Nanobody mutations against a Rosistilla BON domain-containing protein

A negatively charged aspartate sits on a helix of the target, a BON domain-containing protein from Rosistilla, among mostly uncharged neighbors and near a histidine-bearing loop. The binder facing this site was a 122-residue nanobody. All structures and outcomes here reflect how a computer model saw the interface, and none was measured at the bench.

Target sequence: MRTDIPGTLEVPMRRDLAASPTIDNAYALLASSPHFRYGHHGLTIREDADGSLEIDGRVMSYFLKQAVQEAIRPLGVTIVNRVNVA

Starting nanobody: QVQLVESGGGLVQAGGSLRLSCAASGLTVSSNPMGWFRQAPGKEREFVAAILRGDITNYADSVKGRFTISRDNSKNTQYLQMNSLKPEDTAVYYCAALDSRALRLGRAWAYWGQGTQVTVSS

Co-folded model of the target and the binder:
């Protein structure tokens, strides 16, 4: 589909709209953590253009905010932890 | 329909080894994060090991250095090699898989096998 036209917005190009091995691996690591054994409760992970991951959402403690980052650390990518503590 | 079938469990002496297998159908082992969990009587199910896209592996601290997860894509099967087994490794071991569509919705591991018993005696 080539006709694209600068002012025409059909579907925005977002890194988190399609499958991403890095994002999928991050969610898998999160799901493997004992702190999130019953699900990650609305945490979202996006990949920036430079390959870093931004994590958003809400957790119940600063300990859990850190646990999100620690779970994903094995990927070896830069993590921007924007998770809020409720 | 996704099916995960574990095998290779049994009774083994402490210090011994077992290799668990998980044959998958209805999903592709190379394309999906795969893992092992275990549950001992009276305890909650706990994470053991995972193999992610790109063959990135992750292990629970209690098994690092003793257990190795791997997969054989031609057989659509993942494996857990368990060495230096201890009585505290006694549990039902479950194969698990993540569904890429459910991953980002905050869901836990989506597909589970029926489990295979591992018993480590002193």
């Amino acid at each position: 589909m080539r006709t694209d036209i600068p002012g025409t917005l059909e579907v925005p190009m977002r890194r988190d709209l399609a499958a991403s091995p890095t994002i999928d691996n991050a969610y898998a690591l999160l799901a493997s953590s004992p702190h999130f054994r019953y699900g990650h409760h609305g945490l979202t992970i996006r990949e920036d253009a430079d390959g870093s991951l931004e994590i958003d959402g809400r957790v119940m403690s600063y300990f859990l905010k850190q646990a999100v980052q620690e779970a994903i650390r094995p990927l070896g990518v830069t993590i921007v932890n924007r998770v809020n503590v409720a | 329909q996704v099916q995960l079938v574990e095998s290779g469990g049994g009774l083994v002496q402490a210090g011994g080894s077992l290799r668990l297998s998980c044959a998958a159908s209805g999903l592709t082992v190379s394309s999906n994060p795969m893992g092992w969990f275990r549950q001992a009587p009276g305890k909650e199910r706990e994470f053991v090991a995972a193999i992610l896209r790109g063959d990135i592996t992750n292990y629970a601290d209690s098994v690092k250095g003793r257990f190795t997860i791997s997969r054989d894509n031609s057989k659509n099967t993942q494996y857990l090699q368990m060495n230096s087994l201890k009585p505290e490794d006694t549990a039902v071991y479950y194969c698990a898989a993540l569904d890429s569509r459910a991953l980002r919705l905050g869901r836990a591991w989506a597909y589970w096998g029926q489990g295979t018993q591992v018993t480590v005696s002193s």

Residues are numbered sequentially along each chain, not by an antibody scheme. The aspartate is target Asp24, and its helical neighbors include Asn25, Tyr27, Ala28, Leu29, Ala31 and Ser32. The nanobody initially met this surface with all three CDR loops and some framework residues. Every mutation was made in the nanobody, and each mutant was compared with the working design, the best one up to that point.

1. R107Y and A108V changed adjacent CDR3 residues, neither of which had a steady target contact. The pair was predicted to be neutral and was not kept. Tyr107 packed on target Tyr27 in a shifted pose, while framework Glu44 lost its hydrogen bond to target Tyr38. Gains and losses may have canceled.

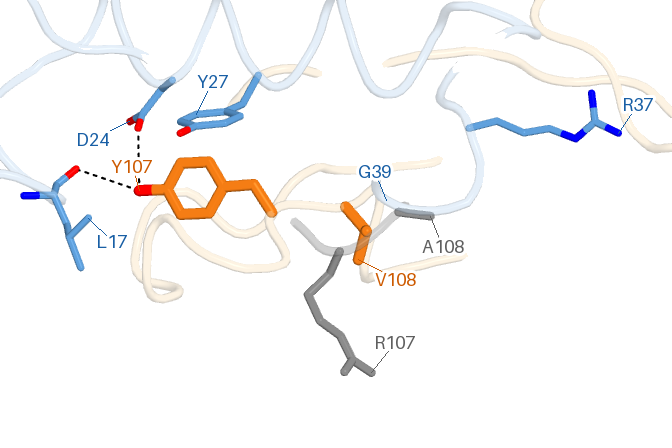
R107Y and A108V near target Tyr27, Arg37 and Gly39, with old side chains gray, new ones orange and target residues blue. Here and below, any dashes link polar atoms that lie close in one sampled model; the text goes by what most predictions agree on, which may be fewer bonds.

2. A50N replaced a CDR2 alanine that only grazed target Ser32. It was predicted to be deleterious, and the alanine stayed. Asn50 did form a hydrogen bond to Ser32, but that may not have repaid the cost of taking an amide away from water.

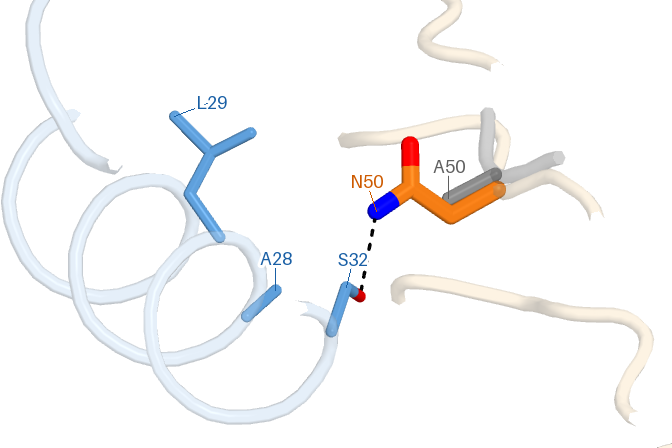
A50N with target Ala28, Leu29 and Ser32.

3. N58H altered a CDR2 residue resting on target Leu29. This mutant was predicted to be beneficial and became the working design. His58 kept the contact, and the pose shifted so that binder Pro33, Leu98 and Trp109 gained packing on target Asp24, Tyr27 and Ala28, respectively, although Glu44 lost its bond to target Tyr38. The flat ring probably seated the nanobody better along the helix.

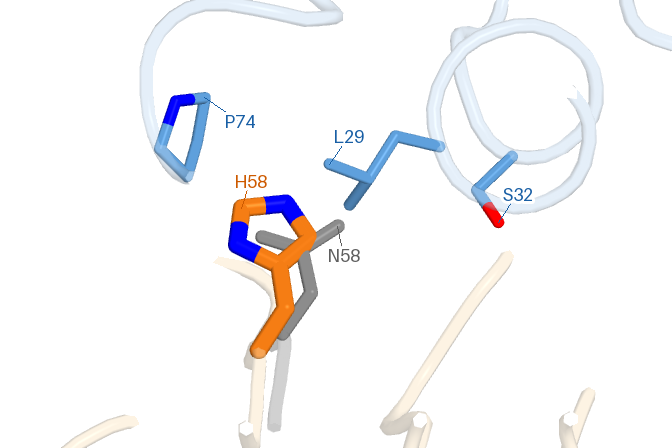
N58H with target Leu29, Ser32 and Pro74.

4. P33Y put a tyrosine in CDR1, where proline lay against target Asp24 and Ala28. The prediction was that it would be damaging, and it was dropped. Tyr33 kept both contacts and hydrogen-bonded to target Asn25, but the pose moved, and binder Arg53, Leu98 and Trp109 each lost packing on the helix. The large ring seemed to displace its neighbors.

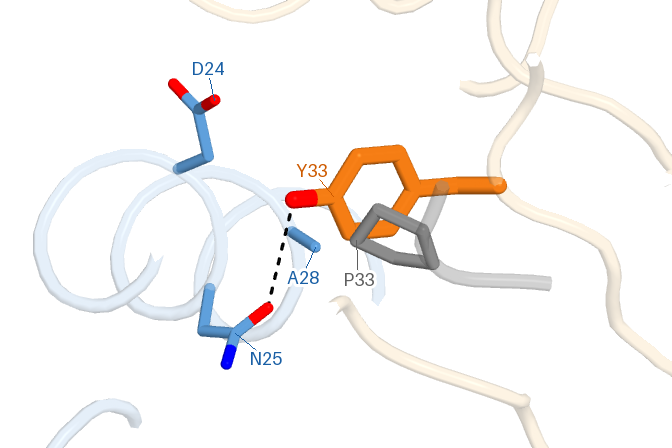
P33Y with target Asp24, Asn25 and Ala28.

5. W109I exchanged the CDR3 tryptophan that covered target Ala28 and Ala31 and hydrogen-bonded to Ser32. It was predicted to be strongly deleterious and was discarded. The pose shifted, and Ile109 found no steady contact. Alanines leave room for a broad ring to lie close to a helix, and isoleucine presumably lacked the reach, as well as the indole's hydrogen-bond donor.

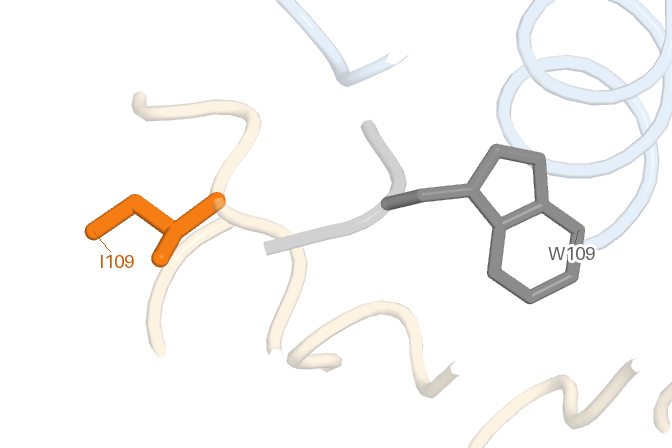
W109I, with the old binder laid onto the new pose and no target residue near enough to draw.

6. S100Y enlarged a CDR3 serine in marginal contact with target Asp24. The mutant was predicted to be damaging, so serine remained. Tyr100 made no firmer contact, and binder Leu98 came off target Tyr27, suggesting that the added bulk disturbed the loop.

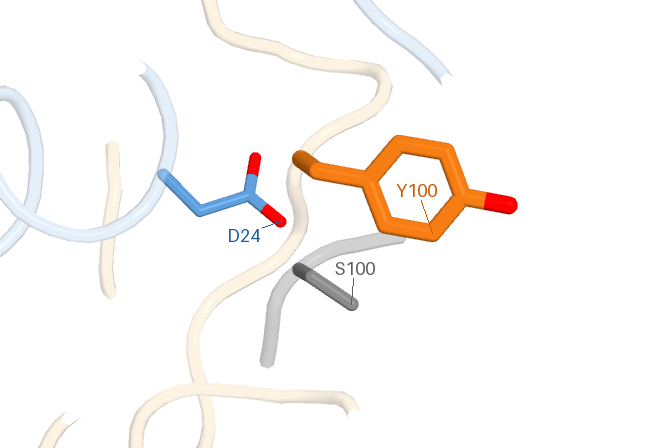
S100Y beside target Asp24.

7. L52N substituted the CDR2 leucine packed against target Asn25 and Leu29. It was predicted to be severely damaging and was rejected. The complex could no longer be modelled with confidence. Asparagine is close to leucine in size but polar, so the loss of hydrophobic packing was the likely cause.

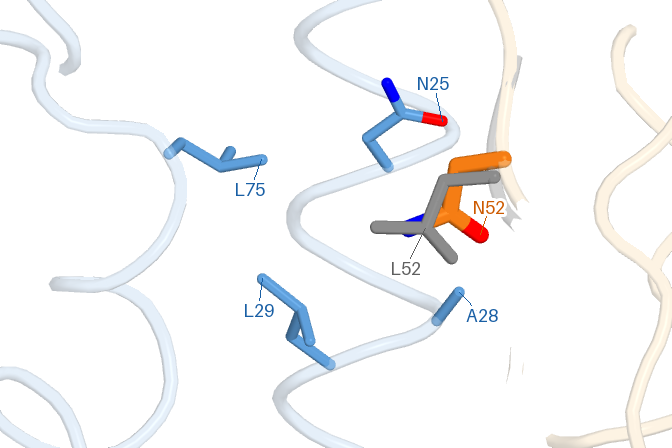
L52N laid onto the earlier design's pose, with target Asn25, Ala28, Leu29 and Leu75.

8. L52T and L103F changed that same leucine along with a CDR3 leucine that leaned on target Tyr27. Together they were predicted to be strongly deleterious, and neither was retained. No reliable binding pose emerged. A short, polar threonine at 52 could have been enough to explain this, but the effect of Phe103 could not be separated.

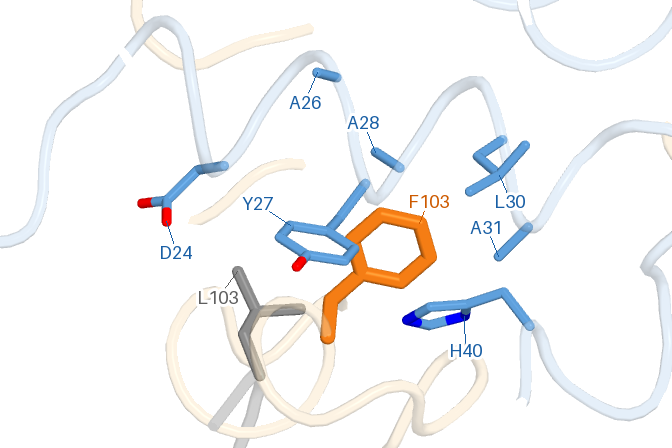
L103F laid onto the earlier design's pose, with target Asp24, Tyr27, Ala28 and Ala31.

9. L52I was combined with R53D in CDR2. Leu52 touched target Asn25 and Leu29, while Arg53 packed on target Pro21, formed a salt bridge with Asp24 and made a backbone hydrogen bond to Asn25. This mutant was predicted to be highly damaging and was set aside. In a shifted pose, Ile52 reached only Asn25, and Asp53 had no stable partner. Repulsion from target Asp24 and the lost Leu29 packing may both have contributed.

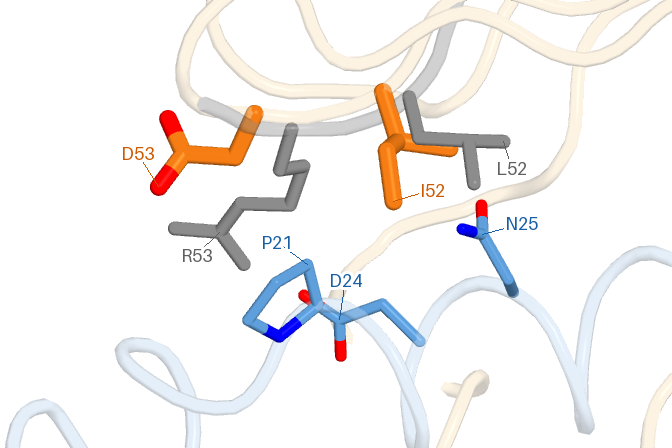
L52I and R53D with target Pro21, Asp24 and Asn25, the old binder laid onto the new pose.

10. L52Y and W109L replaced the leucine on target Asn25 and Leu29 and the tryptophan on target Ala28, Ala31 and Ser32. The combination was predicted to be severely deleterious and went no further. Its placement on the target was uncertain. Tyrosine may have been too large and leucine too small, though their shares were unknown.

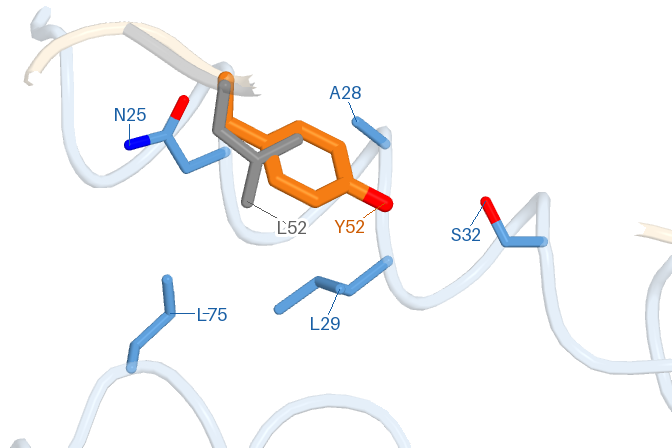
L52Y laid onto the earlier design's pose, with target Asn25, Leu29, Ser32 and Leu75.

11. L103A shortened the CDR3 residue lying on target Tyr27. Predicted to be advantageous, it joined N58H in the working design. Ala103 still touched Tyr27 and made a backbone hydrogen bond to target His40. Binder Arg104 gained packing on Tyr27, while Ser100 and Glu44 hydrogen-bonded to target Asp24 and Tyr38, respectively. The smaller side chain apparently let CDR3 settle closer.

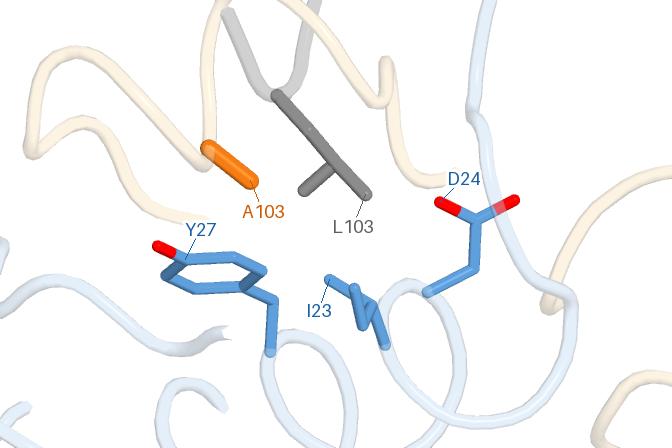
L103A with target Ile23, Asp24 and Tyr27.

12. I56L and A108G altered two lightly engaged residues: Ile56 in CDR2 brushed target Asn25 and Leu75, and Ala108 in CDR3 brushed target Ala31, Arg37 and Gly39. The pair was predicted to be beneficial, and both were carried forward. Leu56 packed on Leu75, while Gly108 remained peripheral. Binder Leu98 gained contact with target Asp24 and Trp109 bonded to target Ser32, though Ala103 lost its bond to target His40. Leucine's shape, glycine's flexibility or both could have helped.

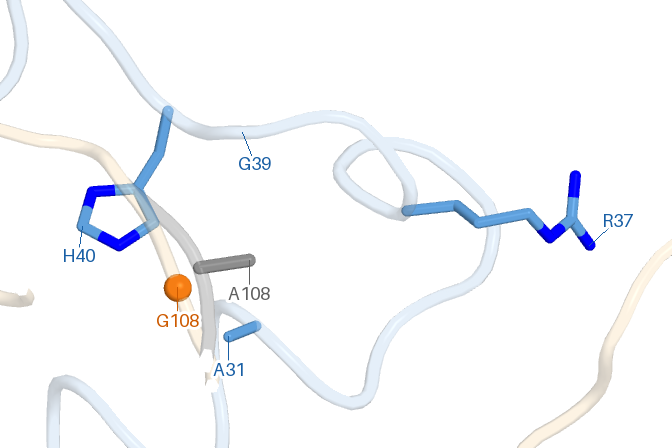
A108G with target Ala31, Arg37, Gly39 and His40.

13. R53N removed the arginine that packed on target Pro21 and formed a salt bridge with Asp24. It was predicted to be tolerated, with no gain, so Arg53 stayed. Asn53 kept the Pro21 packing and the backbone bond to target Asn25, and added hydrogen bonds to Asn25 and the Pro21 backbone. These neutral contacts seemed to compensate for the salt bridge.

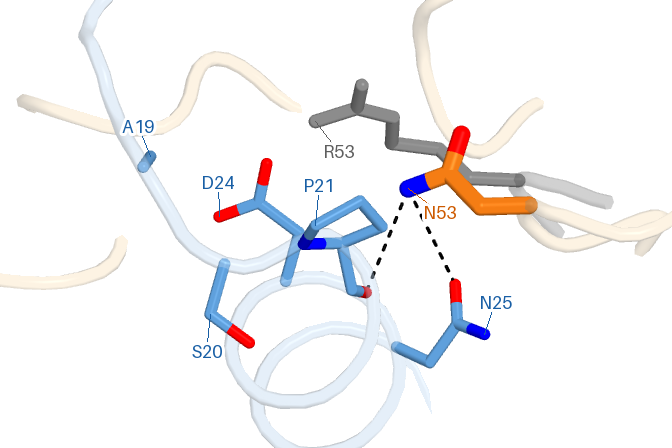
R53N with target Pro21, Asp24 and Asn25.

14. S100K placed a positive charge where serine now hydrogen-bonded to target Asp24. This was predicted to be deleterious and was not adopted. Lys100 packed against the aspartate without forming a salt bridge, and binder Leu98 lost its Asp24 contact. The long side chain probably fitted too poorly to exploit the opposite charge.

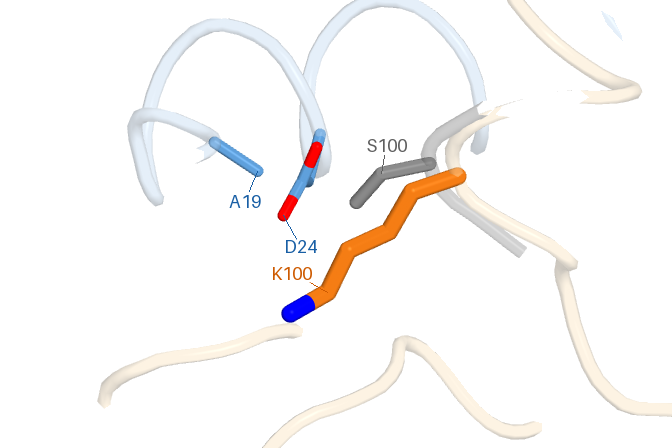
S100K with target Ala19 and Asp24.

15. S100T added a methyl group to the same serine bonded to target Asp24. The mutation was predicted to be damaging, leaving the working design unchanged. Thr100 touched Asp24 but no longer hydrogen-bonded to it, perhaps because branching turned the hydroxyl away.

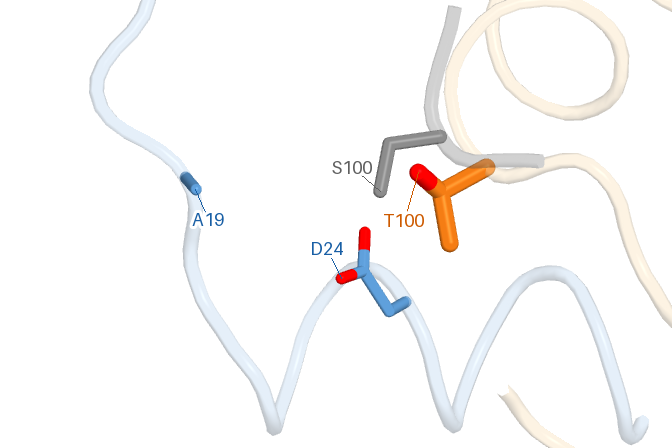
S100T with target Ala19 and Asp24.

16. S100F and R107S changed that serine and a CDR3 arginine that skimmed target His40 and His41. The mutant was predicted to be strongly damaging and was abandoned. Phe100 packed on target Ala18 and Asp24, and Ser107 had no lasting contact. Binder Leu98 lost target Tyr27, and Trp109 lost its bond to target Ser32. Crowding at 100 would match the earlier mutants, but R107S may have added to the damage.

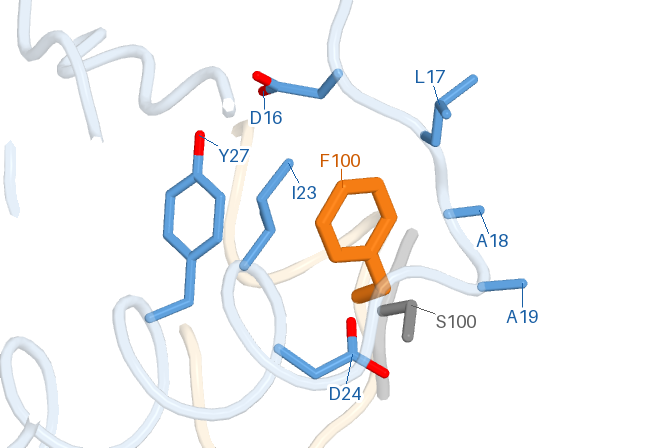
S100F with target Ala18, Asp24 and Tyr27.

17. R107M took the charge off the residue skimming target His40 and His41. It was predicted to be neutral, and arginine was retained. Met107 touched the histidines just as lightly, suggesting that the charge contributed little.

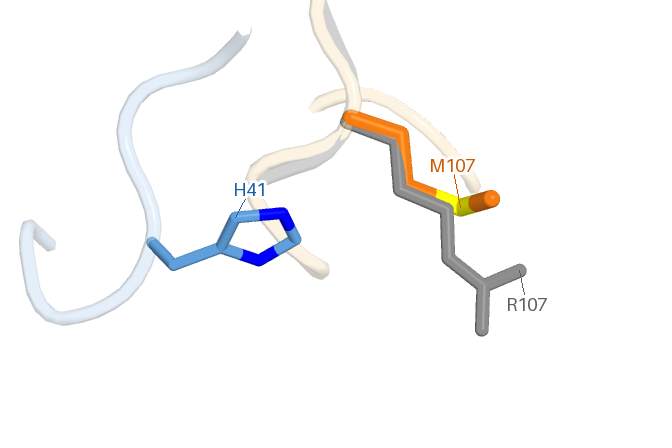
R107M beside target His41.

18. G106H added a side chain to a CDR3 glycine whose backbone hydrogen-bonded to that of target His40. The change was predicted to be deleterious and was left out. His106 made only slight contact with His40, the backbone bond disappeared, and binder Arg104 lost its packing on target Tyr27. Glycine probably allowed a loop shape that histidine could not easily adopt.

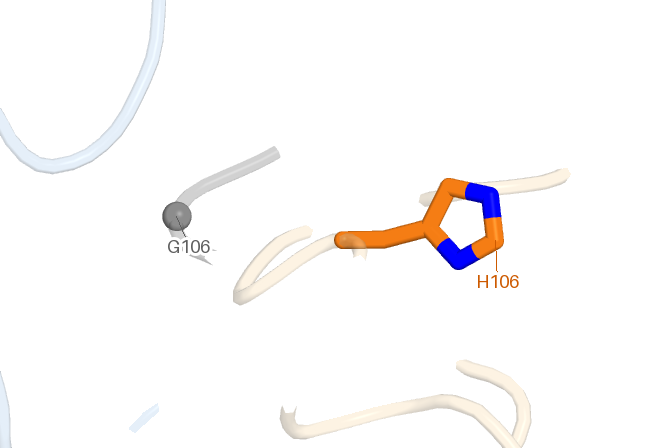
G106H, with the old binder laid onto the new pose and no target residue within drawing range.

The best design overall was mutant 12, carrying I56L, N58H, L103A and A108G. It was predicted to be far better than the starting nanobody, and its interface was modelled with confidence.

Final nanobody: QVQLVESGGGLVQAGGSLRLSCAASGLTVSSNPMGWFRQAPGKEREFVAAILRGDLTHYADSVKGRFTISRDNSKNTQYLQMNSLKPEDTAVYYCAALDSRAARLGRGWAYWGQGTQVTVSS

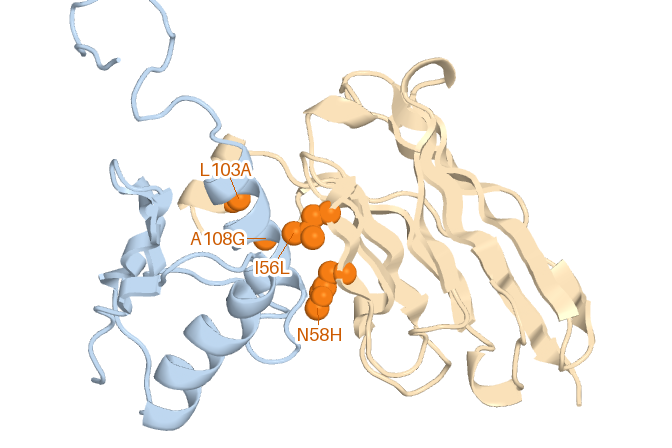
The whole final complex, with the target pale blue, the binder pale orange and side chains that differ from the start as orange spheres.

Against this target, the predictions favored close, largely hydrophobic coverage of the helix. Binder Trp109 supplied a broad ring over target Ala28 and Ala31, and Leu52 a nonpolar fit against target Asn25 and Leu29. Every mutant that changed either fared far worse. Histidine was preferred to asparagine at binder position 58, on target Leu29. Leu56, on target Leu75, and Gly108 were favored as a pair.

Around target Asp24 and Tyr27, the predictions favored compact binder residues: proline at 33, a hydrogen-bonding serine at 100 and alanine at 103. These accompanied Leu98 packing and the salt bridge from Arg104 to Asp24, neither of which was tested by mutation. Binder position 53 accepted arginine or asparagine, position 107 tolerated methionine, and glycine at 106 suited backbone pairing with target His40.

The changes to avoid, by these predictions, were added bulk at binder positions 33, 100 and 106, a polar amide at 50 or 52, a smaller aliphatic residue at 109, and probably a negative charge facing target Asp24. A new hydrogen bond alone did not ensure a predicted gain.